Target, a cupin domain-containing protein from Pseudomonadota: MKTAAAIAGCLFVASVQAQDMGMVRKLQENKFDAVPGMPGCIGAAVQSGDPAKGPSVILFKGKAGCVVPWHWHTPTEQVMLVSGSAKFEMKGRKGSSTVGPGGYAMMPSKHVHQFRCVSACSGFVSADAAFDIHYVDAAGKEIPPDAALAKKK

Starting binder, a nanobody: QVQLVESGGGLVQAGGSLRLSCAASGRTISGYLVAWFRQAPGKEREFVAAVSGSGSTYYADSVKGRFTISRDNAKNTVFLQMNSLKPEDTAVYYCAASTAGGFGFSPDIYPYWGQGTQVTVSS

Predicted structure:
Amino acid sequence: MKTAAAIAGCLFVASVQAQDMGMVRKLQENKFDAVPGMPGCIGAAVQSGDPAKGPSVILFKGKAGCVVPWHWHTPTEQVMLVSGSAKFEMKGRKGSSTVGPGGYAMMPSKHVHQFRCVSACSGFVSADAAFDIHYVDAAGKEIPPDAALAKKK
Amino acid sequence: QVQLVESGGGLVQAGGSLRLSCAASGRTISGYLVAWFRQAPGKEREFVAAVSGSGSTYYADSVKGRFTISRDNAKNTVFLQMNSLKPEDTAVYYCAASTAGGFGFSPDIYPYWGQGTQVTVSS
Repeated sequence: MKTAAAIAGCLFVASVQAQDMGMVRKLQENKFDAVPGMPGCIGAAVQSGDPAKGPSVILFKGKAGCVVPWHWHTPTEQVMLVSGSAKFEMKGRKGSSTVGPGGYAMMPSKHVHQFRCVSACSGFVSADAAFDIHYVDAAGKEIPPDAALAKKK
Repeated sequence: QVQLVESGGGLVQAGGSLRLSCAASGRTISGYLVAWFRQAPGKEREFVAAVSGSGSTYYADSVKGRFTISRDNAKNTVFLQMNSLKPEDTAVYYCAASTAGGFGFSPDIYPYWGQGTQVTVSS
């Protein structure tokens, strides 16, 4: 059989699905939701991807004084602050760093850190894999979210 | 190390109610995120409701106002009260638990699962 090469080419070209036109979203168009295991003072609005399954970009907002206590994530996390001021503390680094709008922080995979909105704050998070959160105690031992959050706002 | 056992499923007429239980053993789940998922024949497992260790609750839009998730830490048990049941609620209901938090309610963030309990809602 010396035929049918054209059939295979036609079939796969025809299977290309319609390309997305991209997306633009105004701040006011976001619906912010609570995230299980995070403090109630944090809201999140997914911008792209599915943070339950893979890489994503998420818009967060936090009330003034909101603390996400010492924790780590499986993905590498990048935070890009848009409004307010935020404080980052990184395990293995002395002190803390406070940033305003335009501030940037990168937390490598499983690197333990603490986050606080000093004022009401908002920003974008880019995660390179499914987004989780694992809280730790002073010894670095993983603890359930309600144990970690019981003493924080 | 955590074992989850669902109970309370059965056959019920549309408009009826059922209460599902998820009993945990092997370890206390008082700090865990616990969720109910359901799977109808030929469909993917879908999120129904979750309760955090602190008692915060989350619901899929399809069940809001009809279903209530709760926990009783003294009994190491989570419940799903299902009211105003519809034929579309027919599925196997699974309990799942995790020490992690996260975005979305993908089954993938839950390492511990029960065997499931059948809920059938007749019209």

The target site consisted mostly of loops, at V35–G37, P51–A52, A130–H134 and E142–P144, with P145 and D146 in a helix. Nanobody residues were numbered sequentially along the chain. All structures and binding outcomes were computed, not measured. Each variant was compared with the reference, the best design up to that point.

## Variant 1: T99K and G104R

Both changes placed positive charges in the binder's CDR3. The starting design could not be placed reliably on the target, so neither original residue had known contacts. Predicted binding suffered. The variant also lacked a dependable pose, leaving no structural explanation.

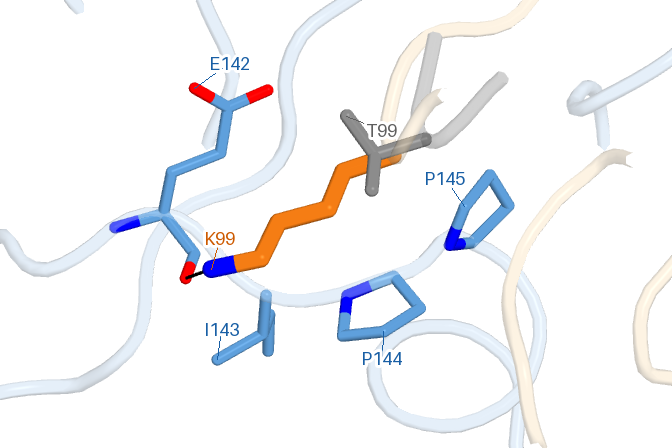
T99K near target E142, I143, P144 and P145, with the old side chain gray, the new one orange and target residues blue. Throughout, dashed lines are the polar contacts of just the one model drawn; a bond that most other predictions lack is treated as absent in the text.

## Variant 2: S98T

This change added a methyl group to a CDR3 serine whose contacts were likewise unknown. It raised predicted affinity over the starting design, and the variant became the reference. A pose now emerged, although T98 made no consistent target contact. The branched side chain may have acted indirectly by steadying the loop.

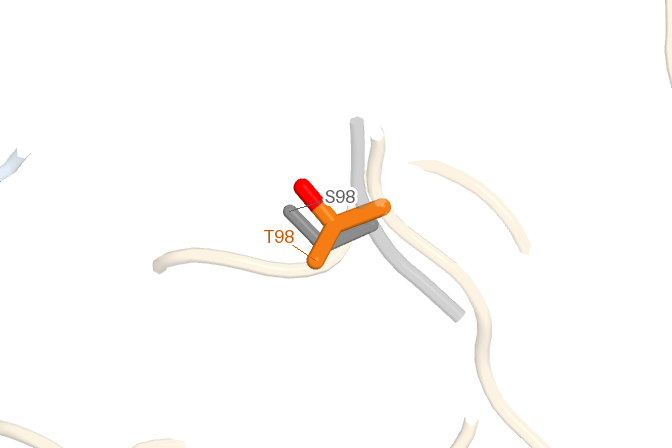
S98T, with no target residue close enough to be drawn.

## Variant 3: G53L and Y58F

In CDR2, G53 grazed target D146 and Y58 rested against target P36. The double mutant was expected to bind less tightly than the reference, and its pose was uncertain. Either the added bulk at 53 or the missing hydroxyl at 58 could have been responsible.

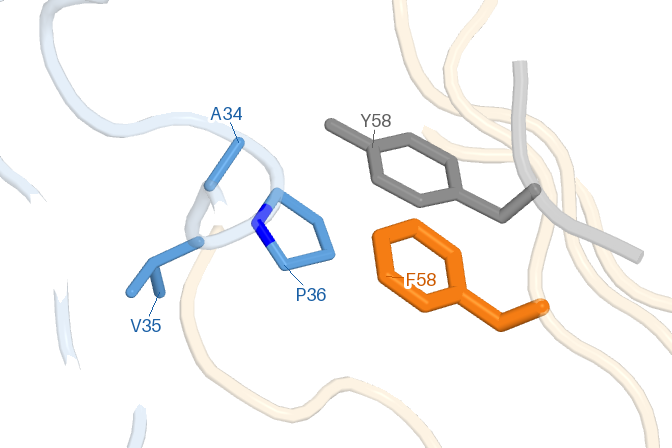
Y58F beside target A34, V35 and P36.

## Variant 4: T99D and F103E

Binder T99 hydrogen-bonded to target E142 and lay against P144, while binder F103 sat among target V35, A44, P51, I58 and F131. With both made acidic, predicted binding suffered severely, and no reliable pose remained. D99 may have repelled E142, and burying E103 among nonpolar residues would be costly, but the effects were not separated.

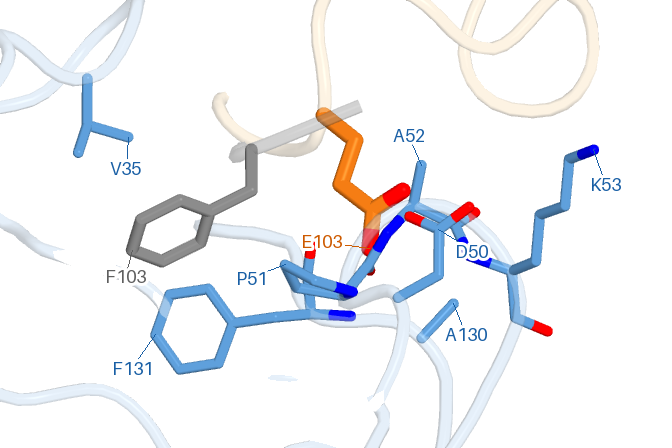
F103E laid onto the earlier design's pose, near target V35, P51, A52 and F131.

## Variant 5: F105Q and I109L

In CDR3, F105 touched target P36, and I109 had no lasting contact. Together the changes raised modelled affinity, and both were carried forward. Q105 now met target A52, and L109 met target D132.

Elsewhere, binder T99 settled against E142 and binder A100 against H134. Binder F103 traded V35 and A44 for P36, which binder L33 no longer touched. The gain may have reflected a reseating of the loop and could not be assigned to either change alone.

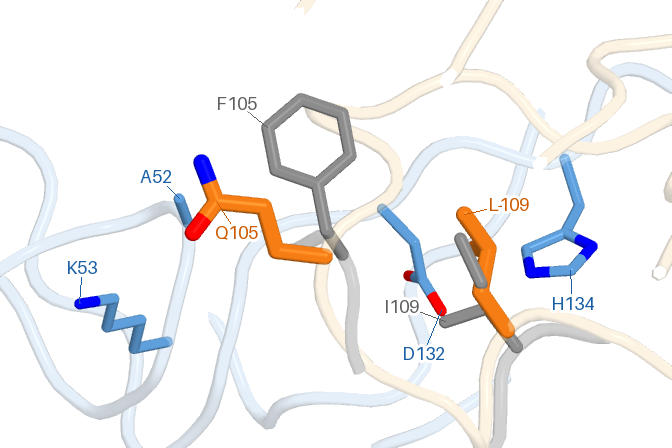
F105Q and I109L near target A52, K53, D132 and H134, with the old binder laid onto the new pose.

## Variant 6: Y58M

The ring of binder Y58 lay against target P36. The methionine mutant was predicted to bind more weakly than the reference. M58 kept that contact, while binder F103 shifted from P36 to V35. A flexible chain may have suited the proline less well than a flat aromatic ring.

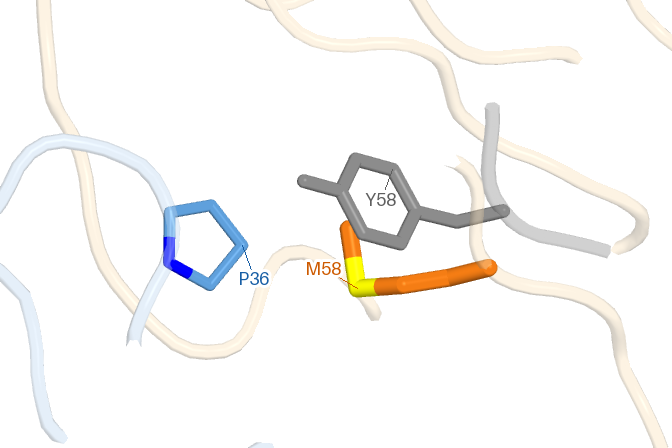
Y58M beside target P36.

## Variant 7: T99I

Binder T99 contacted target E142 and P144, with a hydrogen bond to E142. With isoleucine in its place, predicted binding improved greatly, and this variant became the reference.

I99 gave up the hydrogen bond but lay across E142, I143 and P144. Binder S106 gained a hydrogen bond to the backbone of target A52, and Y58 left P36. Isoleucine retains threonine's branch at the β-carbon while adding nonpolar surface, which probably mattered more here than the polar contact.

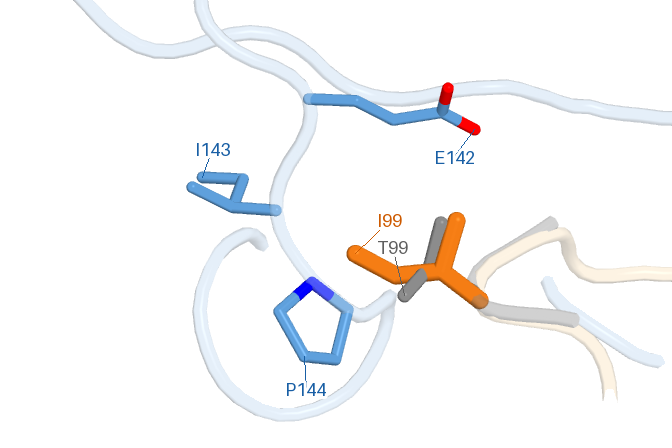
T99I against target E142, I143 and P144.

## Variant 8: I99N

Asparagine replaced the isoleucine covering target E142, I143 and P144. This sharply lowered predicted affinity relative to the reference. N99 only brushed those residues and P145. Binder Y58 regained P36, and F103 moved from P36 toward target V35 and I58. The smaller, polar side chain apparently could not reproduce isoleucine's close nonpolar fit.

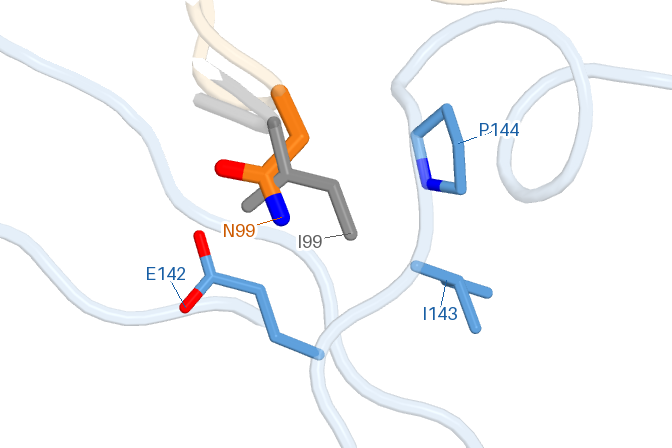
I99N near target E142, I143 and P144.

## Variant 9: G101K

Binder G101 formed a main-chain hydrogen bond with the backbone of target I133. The lysine mutant was expected to bind far less tightly, and it could not be positioned with confidence. So close an approach between backbones probably left little room for a long, charged side chain.

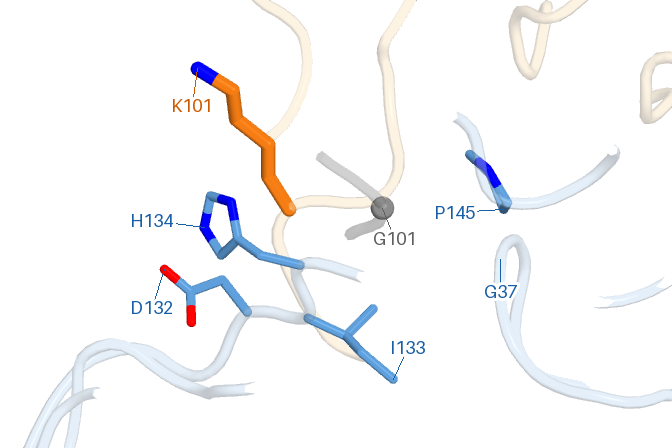
G101K near target G37, D132, I133, H134 and P145.

## Variant 10: I99L

Binder I99, in contact with target E142, I143 and P144, was exchanged for its isomer. Predicted binding deteriorated greatly. L99 still reached E142 and P144 but missed I143. Since leucine is similarly hydrophobic but branches one carbon farther out, the result suggested that shape mattered as well as nonpolar character.

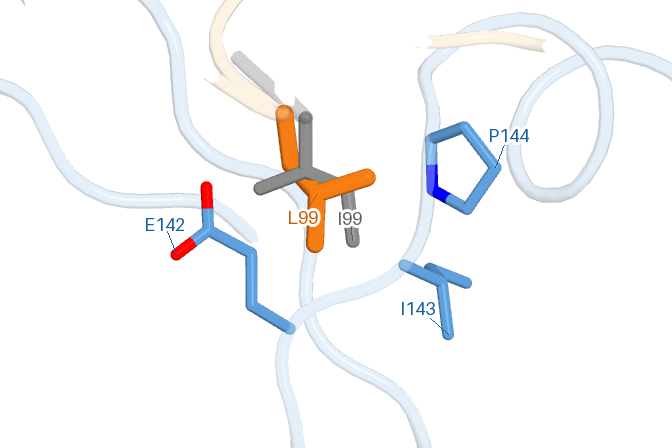
I99L beside target E142, I143 and P144.

## Variant 11: S54K

In CDR2, S54 made only glancing contact with target D146. Against the reference, lysine lowered computed affinity by a large margin. K54 lay against D146 without forming a salt bridge, and binder Y58 regained P36. The contacts did not explain the loss, but an opposite charge nearby was no guarantee of a gain.

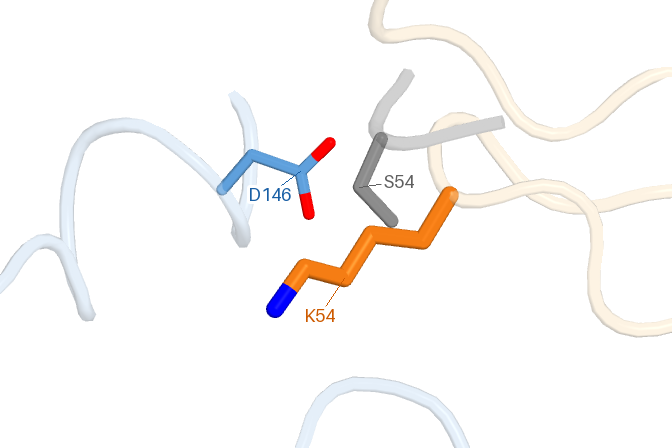
S54K beside target D146.

## Variant 12: G104P

Binder G104, in CDR3, had no persistent contact with the target. The proline mutant was predicted to bind more tightly and became the reference. P104 rested on target P36, and binder Y58 returned there too. Proline likely added a nonpolar contact while stiffening the loop in a suitable conformation.

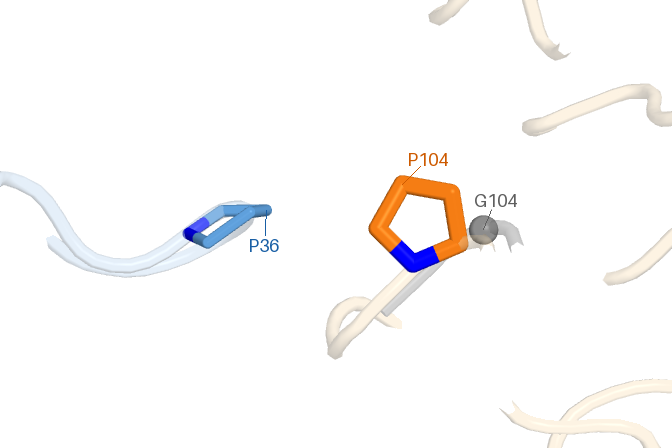
G104P against target P36.

## Variant 13: F103R

Binder F103 was surrounded by target V35, P36, P51, A52 and F131. With arginine there, predicted binding suffered heavily, and the pose became unreliable. This nonpolar pocket probably could not compensate for burying a charge, consistent with the earlier variant containing F103E.

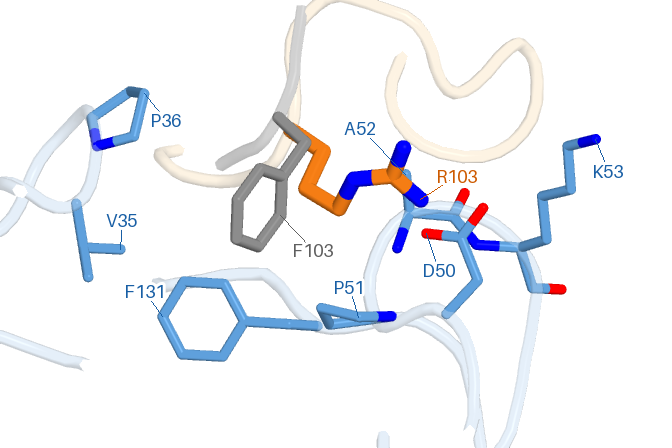
F103R laid onto the earlier design's pose, near target V35, P36, P51, A52 and F131.

## Variant 14: G102Y

The backbone of binder G102 hydrogen-bonded to that of target P36. Tyrosine reduced modelled affinity far below the reference. Y102 kept the bond and added contacts with target V35, M38, F131 and D132, but neighboring F103 lost P36. The added side chain may have strained the loop, outweighing its new contacts.

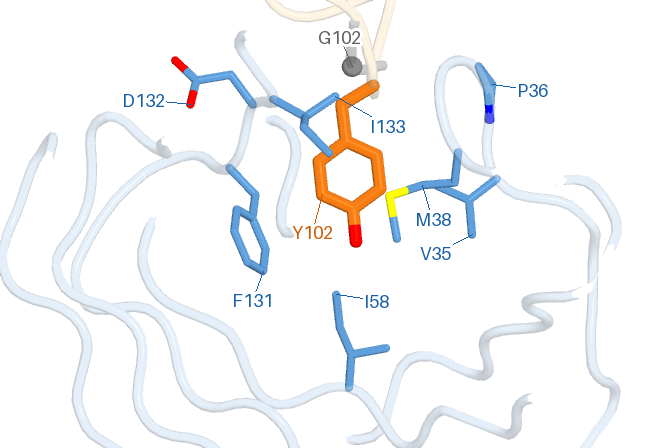
G102Y among target V35, P36, M38, F131 and D132.

## Variant 15: I99F and Q105F

Binder I99 covered target E142, I143 and P144, and binder Q105 touched target A52. The double mutant was expected to bind much more weakly than the reference. F99 retained only P144, F105 still touched A52, and F103 lost P36. A poor fit at 99 would agree with the leucine result, although restoring phenylalanine at 105 may also have contributed.

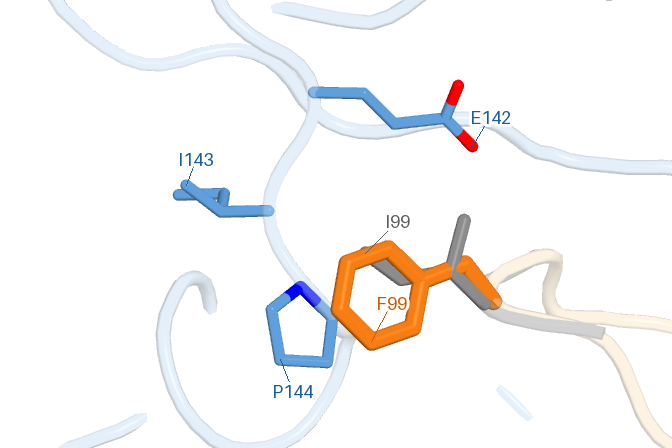
I99F near target E142, I143 and P144.

## Variant 16: G102N

Asparagine replaced the glycine whose backbone bonded to target P36. Predicted binding suffered greatly. N102 touched target D132, but the backbone hydrogen bond was gone. Because tyrosine had fared poorly even with that bond intact, the position probably depended on glycine's small size or the backbone angles it permits.

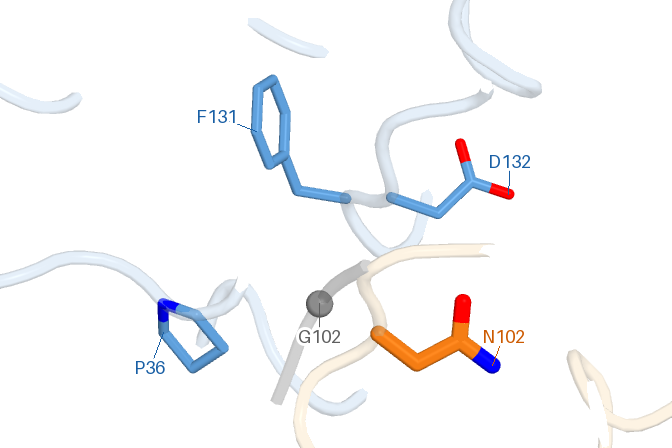
G102N near target P36, F131 and D132.

## The best design

Variant 12 was the best overall, carrying S98T, T99I, G104P, F105Q and I109L. It had a confidently modelled interface and was predicted to bind far better than the starting design.

Final sequence: QVQLVESGGGLVQAGGSLRLSCAASGRTISGYLVAWFRQAPGKEREFVAAVSGSGSTYYADSVKGRFTISRDNAKNTVFLQMNSLKPEDTAVYYCAATIAGGFPQSPDLYPYWGQGTQVTVSS

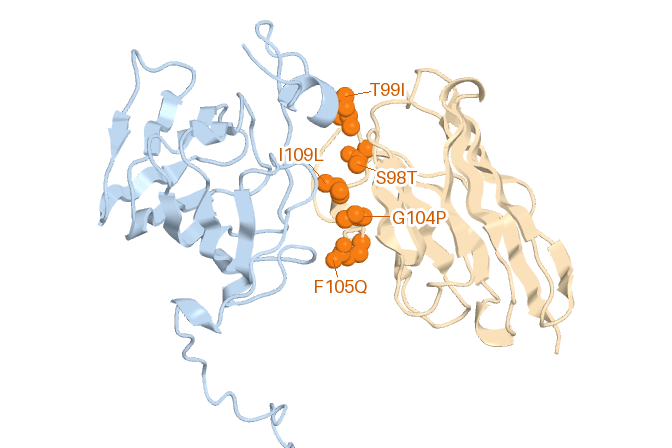
The final complex, with the target pale blue, the binder pale orange and side chains that differ from the start as orange spheres.

## What the predictions favored

CDR3 carried most of the interface. The predictions favored a nonpolar, β-branched isoleucine at binder position 99, across target E142–P144, and phenylalanine at 103, in the pocket of target V35, P36, P51, A52 and F131. Between them, A100 met target H134, and glycines at 101 and 102 bonded through their backbones to target I133 and P36. Proline was preferred to glycine at 104, beside P36, and threonine to serine at 98, apparently for an indirect reason.

Binder Q105 and L109, favored as a pair, contacted target A52 and D132, and S106 hydrogen-bonded to the A52 backbone. In CDR2, the predictions favored keeping Y58 against target P36 and the small S54, whose backbone bonded to target D146 in the final model.

They argued against charge at 103, polar or differently branched side chains at 99, added bulk at 101 or 102, lysine at 54 and methionine at 58. Overall, they favored a closely fitting nonpolar loop with backbone hydrogen bonds, even where nearby acidic target residues might have seemed to invite a positive charge.